Mutating a minibinder against a Mycobacteroides DUF3558 protein

Our target is a DUF3558 domain-containing protein from Mycobacteroides.

Target sequence: MTPSTTSTDSDPVKGTTFDPCTAITEADIATWEVKPDKRDAHTTAFGQRVRGCIWDGPKWGIKIYAVDTSISQLEQPNSRFDRQERVQVGSRTGWLLHDKNWIGCSVAIPSQQAIATVQVDLNLDLTRQRYDQCPLALQIMKQIEPKIP

Starting binder sequence: MSEKQKKMEEELKKIMEETKEMLKDFDISELAELLAYKVAFRLGYSSDVGEFTDSDFEFVESKAEEKLKKLR

Computed backbone of the complex, before any changes:
């Protein structure tokens, strides 16, 4: 018996099969200090070319997306970030990107012909305190990397 | 005002209501920028593909400054 075909007719991301909303389970998020209720990207924004979900908690939100772009685009200088560093996640080389206003930190790695990203977006209180969320973003990406094609 | 702008302003209002106890603890310009980033995040936009543009940030930031000045 062959598995059912996965529909990609309305799929906004063509470069990878990574589907964060189905791949990431409640067991995965248990230590992330977020609520299990997730928000699907397709239902929260107009016309985006992303696939994934957002989990919200009292300290931060965590966004895990597949994005139809290449990892090389993240090499380009961007004044939004005050840190833009290569990182190693398993056998993959990716990027860590920290917002100069301290609100967010992202880790991205290649996934097939696209990228997968984890972004940790602080609440305002932790942003004011300059809490370093990048270790958490990296930890989460390392934890979920085996699920990313 | 576009549908995208209406959605951004609606989300801004929600965020400001949710954080109203903390709003006075920030510099207005700094807070307006942070609120614009929160709007982009809450609406699920990806900056990696340019879907939340500089113009979108400027719009939300301007609206946030306007509202914050009225609260102070």
């Amino acid at each position: 018996m062959t598995p059912s075909t996965t529909s990609t007719d309305s799929d906004p991301v063509k470069g990878t099969t990574f589907d964060p909303c189905t791949a990431i389970t409640e067991a995965d998020i248990a230590t992330w200090e977020v609520k299990p209720d997730k928000r699907d990207a397709h239902t929260t924004a107009f016309g985006q070319r992303v696939r994934g979900c957002i989990w919200d908690g009292p300290k931060w939100g965590i966004k895990i997306y597949a994005v139809d772009t290449s990892i090389s685009q993240l090499e380009q200088p961007n004044s939004r970030f005050d840190r833009q560093e290569r990182v190693q996640v398993g056998s993959r080389t990716g990027w860590l990107l920290h917002d100069k206003n301290w609100i967010g930190c992202s880790v991205a790695i290649p996934s097939q012909q696209a990228i997968a990203t984890v972004q940790v977006d602080l609440n305002l209180d932790l942003t004011r305190q300059r809490y370093d969320q990048c270790p958490l973003a990296l930890q989460i990406m390392k934890q979920i990397e085996p699920k990313i094609p | 005002m576009s549908e995208k702008q209406k959605k951004m302003e609606e989300e801004l209002k929600k965020i400001m209501e949710e954080t109203k106890e903390m709003l006075k603890d920030f510099d207005i310009s700094e807070l307006a920028e942070l609120l614009a980033y929160k709007v982009a995040f809450r609406l699920g936009y990806s900056s990696d593909v340019g879907e939340f543009t500089d113009s979108d940030f400027e719009f939300v930031e301007s609206k946030a400054e306007e509202k914050l000045k009225k609260l102070r």

Every structure and binding effect we discuss is a computed prediction, and nothing has been measured.

We begin with three mutations in the binder: Arg42 to Lys, Asp48 to Ile and Val49 to Ala. The predicted effect is neutral, so the starting sequence remains our working design. Lys42, on the second helix, adds a salt bridge to the target's Asp56 but stays near the like-charged Arg39. In the following loop, Asp48 hardly reaches the target, whereas Ile48 nestles against its Leu74, Leu97, Ser106 and Thr117. Ala49 rests on the target's Val67. The binder also shifts and its Phe26 leaves the target's Leu124, so gains and losses may cancel.

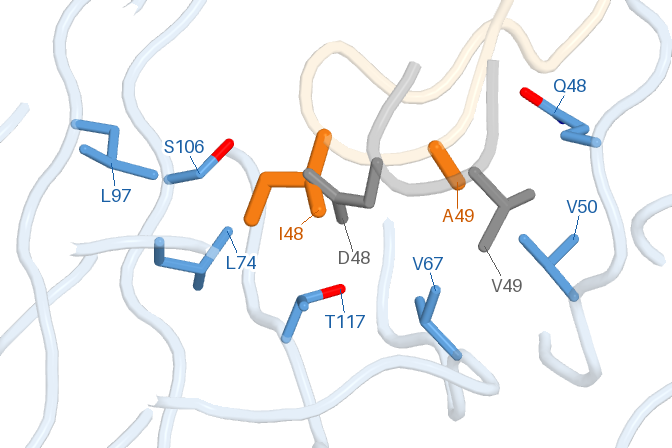
Asp48 to Ile and Val49 to Ala near the target's Val67, Leu74, Leu97 and Thr117, with old side chains gray, new ones orange and target residues blue. In every panel, a dashed line is a polar contact in that particular model; a bond that most other predictions lack is treated as absent in the text.

Next we change Glu33 to Asp, Tyr37 to Gly and Glu51 to Gln. This mutant is computed to be strongly unfavorable. The ring of Tyr37, on the second helix, lies against the target's Arg80 and Ile103, and glycine gives up nearly all that contact while probably weakening the helix. Gln51, in the loop, loses its charge and moves its hydrogen bond from the backbone of the target's Arg49 to that of Gln48. Position 33 stays peripheral. Losing the ring is a plausible cause, but we cannot separate the mutations.

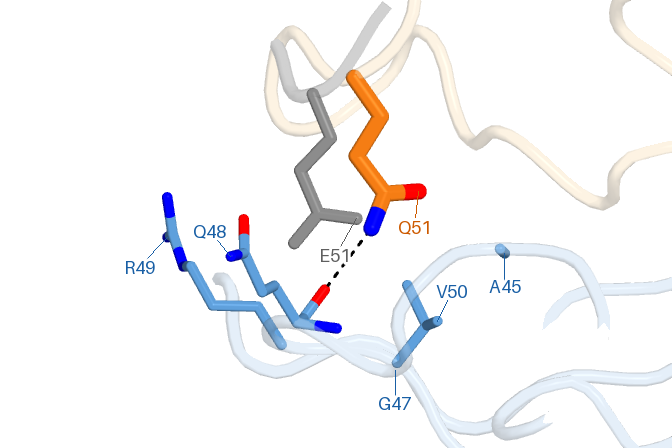
Glu51 to Gln beside the target's Gly47, Gln48 and Arg49.

With Glu33 to Leu and Asp48 to Asn, the predicted effect is sharply negative. No reliable placement on the target emerges for this mutant. Both original acids make only glancing contact, Glu33 with the target's Asn101 and Asp48 with its Val67 and Leu74, so the contacts do not explain such a large loss.

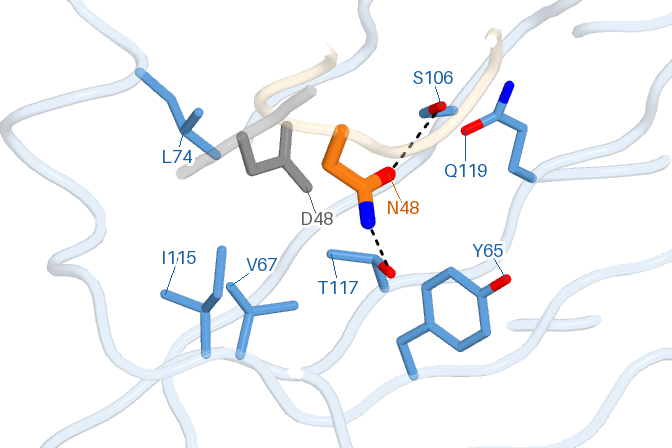
Asp48 to Asn among the target's Val67, Leu74, Ile115 and Thr117.

Now take Glu51 to Lys alone. It is computed to be very unfavorable, and the binding arrangement becomes uncertain. In the working design, Glu51 leans on the target's Gln48 and hydrogen bonds to the backbone of Arg49. Reversing the charge next to that arginine may well introduce repulsion.

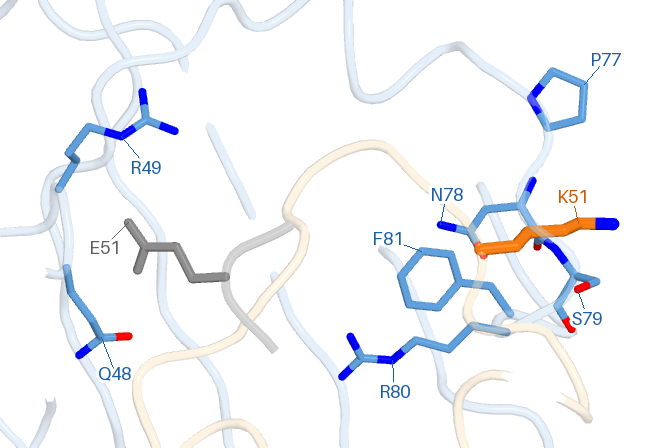
Glu51 to Lys, laid onto the earlier design's pose, with the target's Gln48, Arg49 and Arg80.

We then pair Asp27 to Glu with Arg42 to Lys, and the predicted effect is strongly negative. Position 27, in the loop between the helices, has no lasting target contact with either acid. Lys42 keeps the backbone hydrogen bond to the target's Arg39 and again reaches Asp56. These contacts leave the drop unexplained, and remind us that a new salt bridge does not guarantee a better design.

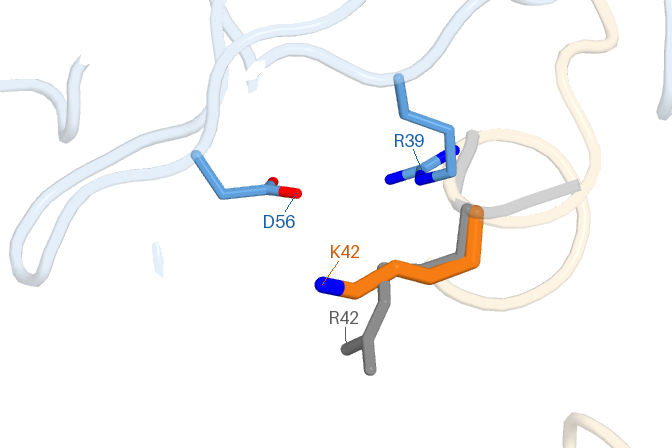
Arg42 to Lys with the target's Arg39 and Asp56.

Asp25 to Glu together with Val49 to Ala is computed to be unfavorable. Here the binder adopts a different orientation. The acid at loop position 25 trades its salt bridge with the target's Arg128 for one with Arg130. Position 49 leaves the neighborhood of the target's Val67 and only brushes the area around Ala41 and Ile54. The new arrangement presumably fits less well, though we cannot say which mutation prompts it.

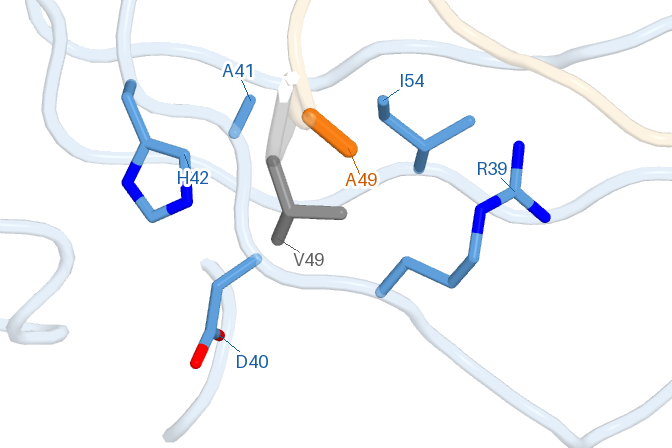
Val49 to Ala near the target's Ala41, His42 and Ile54, with the old binder laid onto the new pose.

Our next mutant carries Met22 to Gln, Asp27 to Glu and Ser47 to Asp. The predicted effect is positive, and it becomes the working design. Gln22, on the first helix, sits against the target's Leu124 and Asp125 as methionine does, but offers a polar amide. Glu27 still has no steady partner. In the loop, Asp47 turns serine's hydrogen bond with the target's Arg80 into a salt bridge. That charge pairing could help, although the credit belongs to the group.

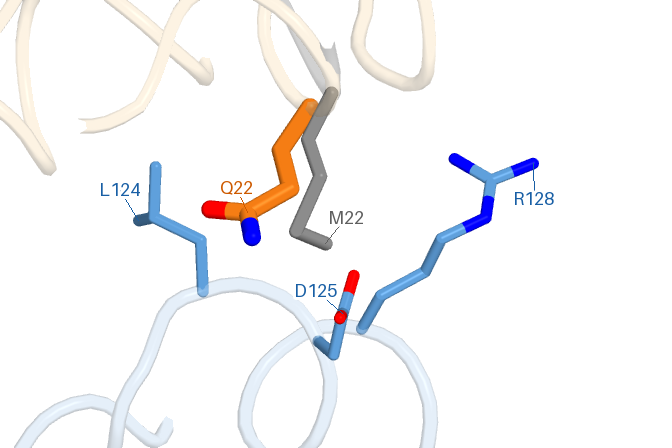
Met22 to Gln beside the target's Leu124, Asp125 and Arg128.

From there we try Tyr45 to Glu, Asp47 back to Ser and Glu51 to Arg, all in the loop after the second helix. The combination is computed to be highly unfavorable. Glu45 still touches the target's Phe46 but lacks the backbone hydrogen bond that Tyr45 makes to Lys63. Ser47 gives up the salt bridge with the target's Arg80 and hydrogen bonds to Gln119 instead. Arg51 stays against the target's Gln48, but brings a positive charge to the position where lysine fares badly. Any of these could contribute.

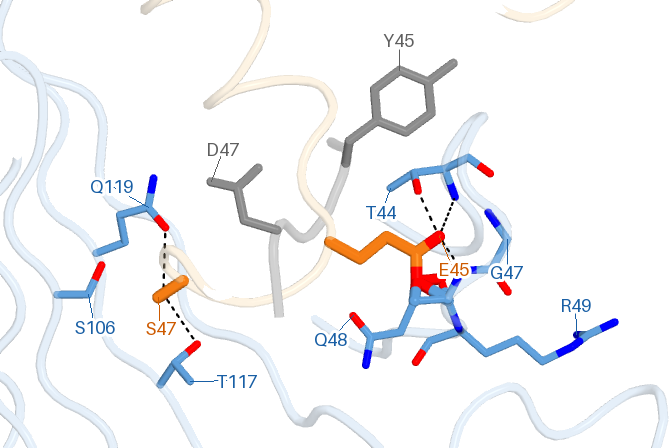
Tyr45 to Glu and Asp47 to Ser, with the target's Thr44, Gln48 and Gln119.

For Leu34 to Phe, Lys38 to Gln and Val49 to Ile, the predicted effect is heavily negative. We get no trustworthy complex, so we can reason only from the old contacts. Leu34 fits among the target's Asn101, Ile103, Leu124 and Thr127, where a ring may be too bulky. One helical turn along, Lys38 lies on the target's Ile103 and Leu124 and pairs with Asp121, a salt bridge glutamine cannot make. Val49 is only marginally involved.

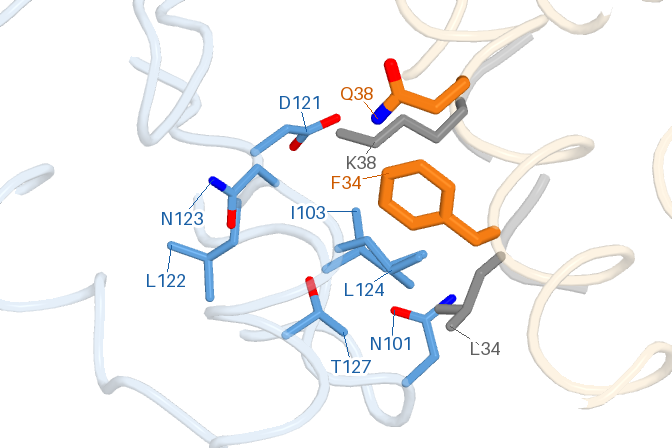
Leu34 to Phe and Lys38 to Gln, with the target's Ile103, Asp121, Leu124 and Thr127.

Phe41 to Leu, on its own, is computed to be severely unfavorable. Again the binder has no dependable position. Phe41 projects from the second helix onto the target's strands, meeting Ile54, Gly61, Ile62, Lys63, Gln119 and Asp121. Leucine is hydrophobic too, but it is smaller and not flat, so it probably cannot cover that surface.

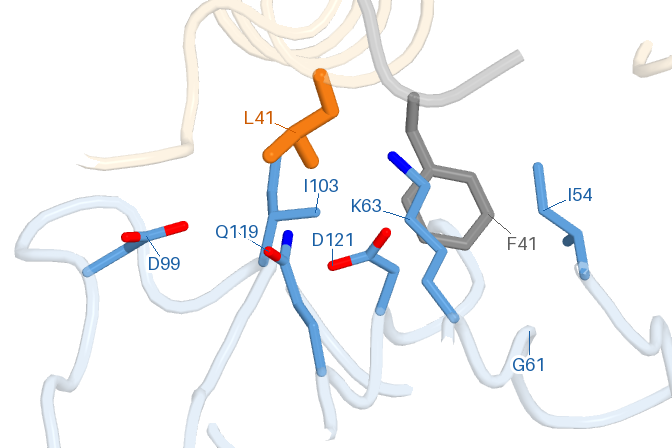
Phe41 to Leu among the target's Ile54, Lys63, Gln119 and Asp121.

When we change only Asp25 to Lys, the predicted effect is strongly negative. The lysine keeps the backbone hydrogen bond to the target's Arg128, lies against that residue and gains a salt bridge with Asp125. On paper that looks attractive. Placing a positive side chain against an arginine may carry a cost, but the contacts do not account for its size.

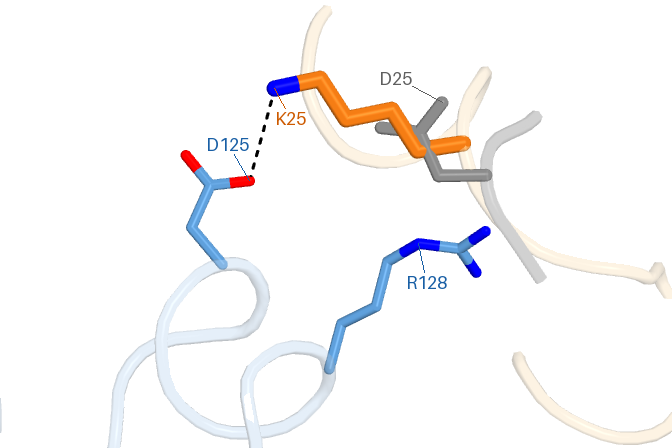
Asp25 to Lys with the target's Asp125 and Arg128.

We return to Asp48 to Ile, this time by itself. It is computed to be favorable, and we carry it into the working design. Where aspartate only skims the surface, isoleucine settles against the target's Leu74, Leu97, Ser106 and Thr117. Nearby, the binder's Gly44 and Tyr45 pick up contacts with the target's Gln48. A branched hydrocarbon likely suits this leucine-lined patch better than a charge does. Notice that the same mutation brings no net gain in our first mutant, with different companions and a different background.

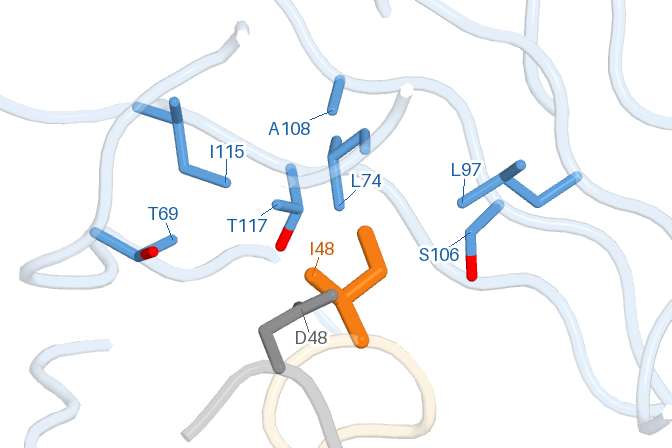
Asp48 to Ile with the target's Leu74, Leu97, Ser106 and Thr117.

Now come Asp25 to Gly and Glu51 to Asp. The predicted effect is positive, and both join the working design. In the current model, Asp25 forms a salt bridge with the target's Arg128 but also sits near the like-charged Asp125; glycine gives up both. Asp51 exchanges contact with the target's Gln48 for a salt bridge and a backbone hydrogen bond with Arg49, so the shorter acid may be better placed. Meanwhile, the binder's Asp47 leaves the target's Arg80 for Ser106, which suggests that its earlier salt bridge is dispensable. Neither mutation is tested alone.

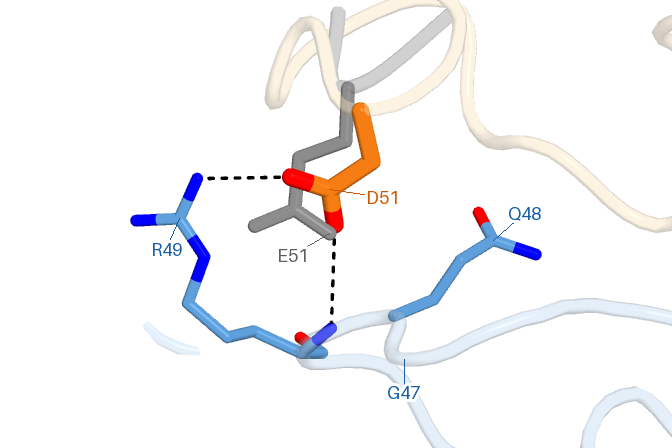
Glu51 to Asp with the target's Gly47, Gln48 and Arg49.

The single mutation Lys38 to Gln is computed to be strongly unfavorable. Glutamine preserves the hydrogen bond to the backbone of the target's Leu122 but no longer lies on Ile103 and Leu124. The binder's Gln22 also loses its hydrogen bonds to the backbone of the target's Leu124 and Asp125, and Phe26 lifts off Leu124. Lysine's long hydrocarbon stem therefore seems to help hold this region together.

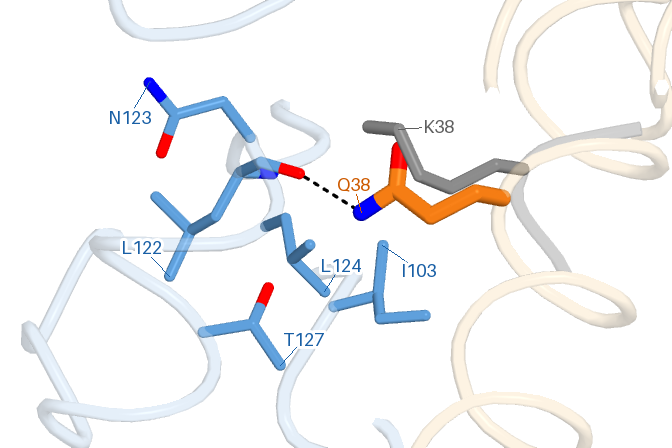
Lys38 to Gln with the target's Ile103, Leu122 and Leu124.

With Arg42 to Met, Ile48 to Val and Val49 to Asn, the predicted effect is negative. Met42 retains the backbone hydrogen bond to the target's Arg39 and removes the like-charge encounter. Val48 still touches the target's Leu74, and both it and Asn49 now rest on Val67. Elsewhere, the binder's Thr19 loses the target's Leu124, and Asp47 leaves Ser106 and approaches the like-charged Asp121. These indirect changes may outweigh the local gains.

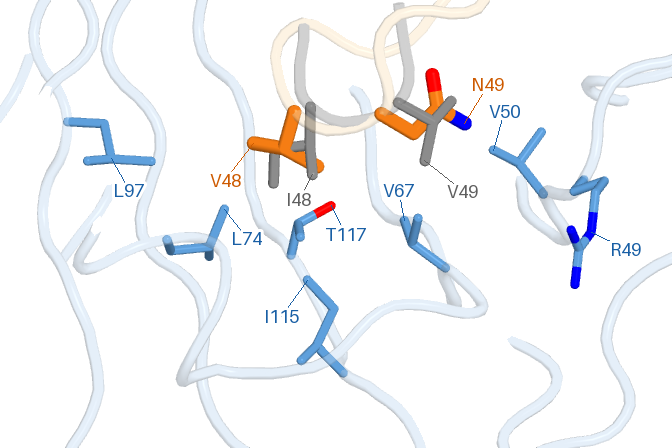
Ile48 to Val and Val49 to Asn near the target's Val67, Leu74 and Leu97.

Then we combine Lys4 to Pro, Gln22 to His and Phe41 to Leu. This mutant is computed to be deeply unfavorable. Pro4 keeps contact with the target's Phe46, although proline can disturb a helix. His22 hydrogen bonds to the target's Asp125 but loses glutamine's contacts with Asn123, Leu124 and Arg128. Leu41 touches the target's Asp121 and makes a backbone hydrogen bond to Lys63, leaving most of the ring's footprint uncovered. Given its result alone, leucine is a likely contributor.

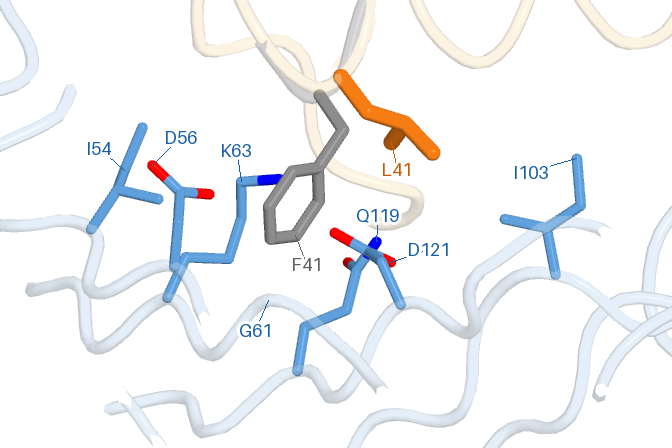
Phe41 to Leu with the target's Ile54, Gly61, Lys63 and Asp121.

Our best design overall thus carries Met22 to Gln, Asp25 to Gly, Asp27 to Glu, Ser47 to Asp, Asp48 to Ile and Glu51 to Asp. Together they are computed to be strongly favorable relative to the start, and the interface is modelled with confidence.

Final binder sequence: MSEKQKKMEEELKKIMEETKEQLKGFEISELAELLAYKVAFRLGYSDIVGDFTDSDFEFVESKAEEKLKKLR

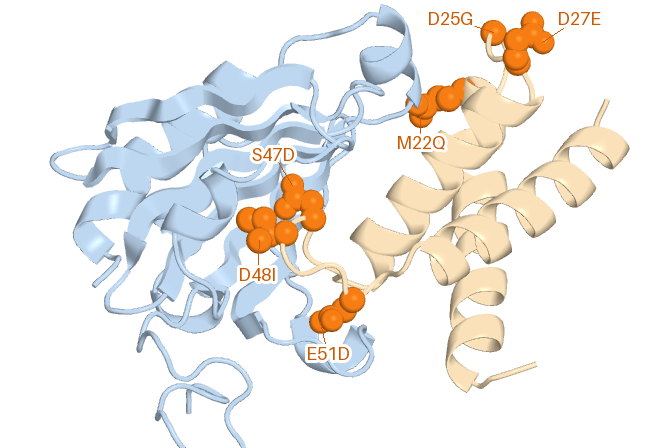
The whole final complex, with the target pale blue, the binder pale orange and side chains that differ from the start as orange spheres.

So what does this target want? On the binder's second helix, the predictions favor a broad aromatic ring at 41, over the target's Ile54 and Lys63, and a long lysine at 38, across its Ile103 and Leu124. In the loop beyond, they favor isoleucine at 48, against the target's Leu74, and an acid at 51, facing its Arg49, with aspartate in the best design. Single mutations support each of these positions.

The case for the binder's Leu34 and Tyr37, both beside the target's Ile103, is less direct because they change only in groups. The same holds for Gln22 along the target's Leu124 backbone, Gly25 near its Arg128, and Tyr45 and Asp47 in the loop.

The predictions argue against leucine at 41, glutamine at 38, and lysine at 25 or 51. They also caution against chasing salt bridges for their own sake: several mutants gain one without improving, while preserving close packing and filling the patch at the target's Leu74 are better supported.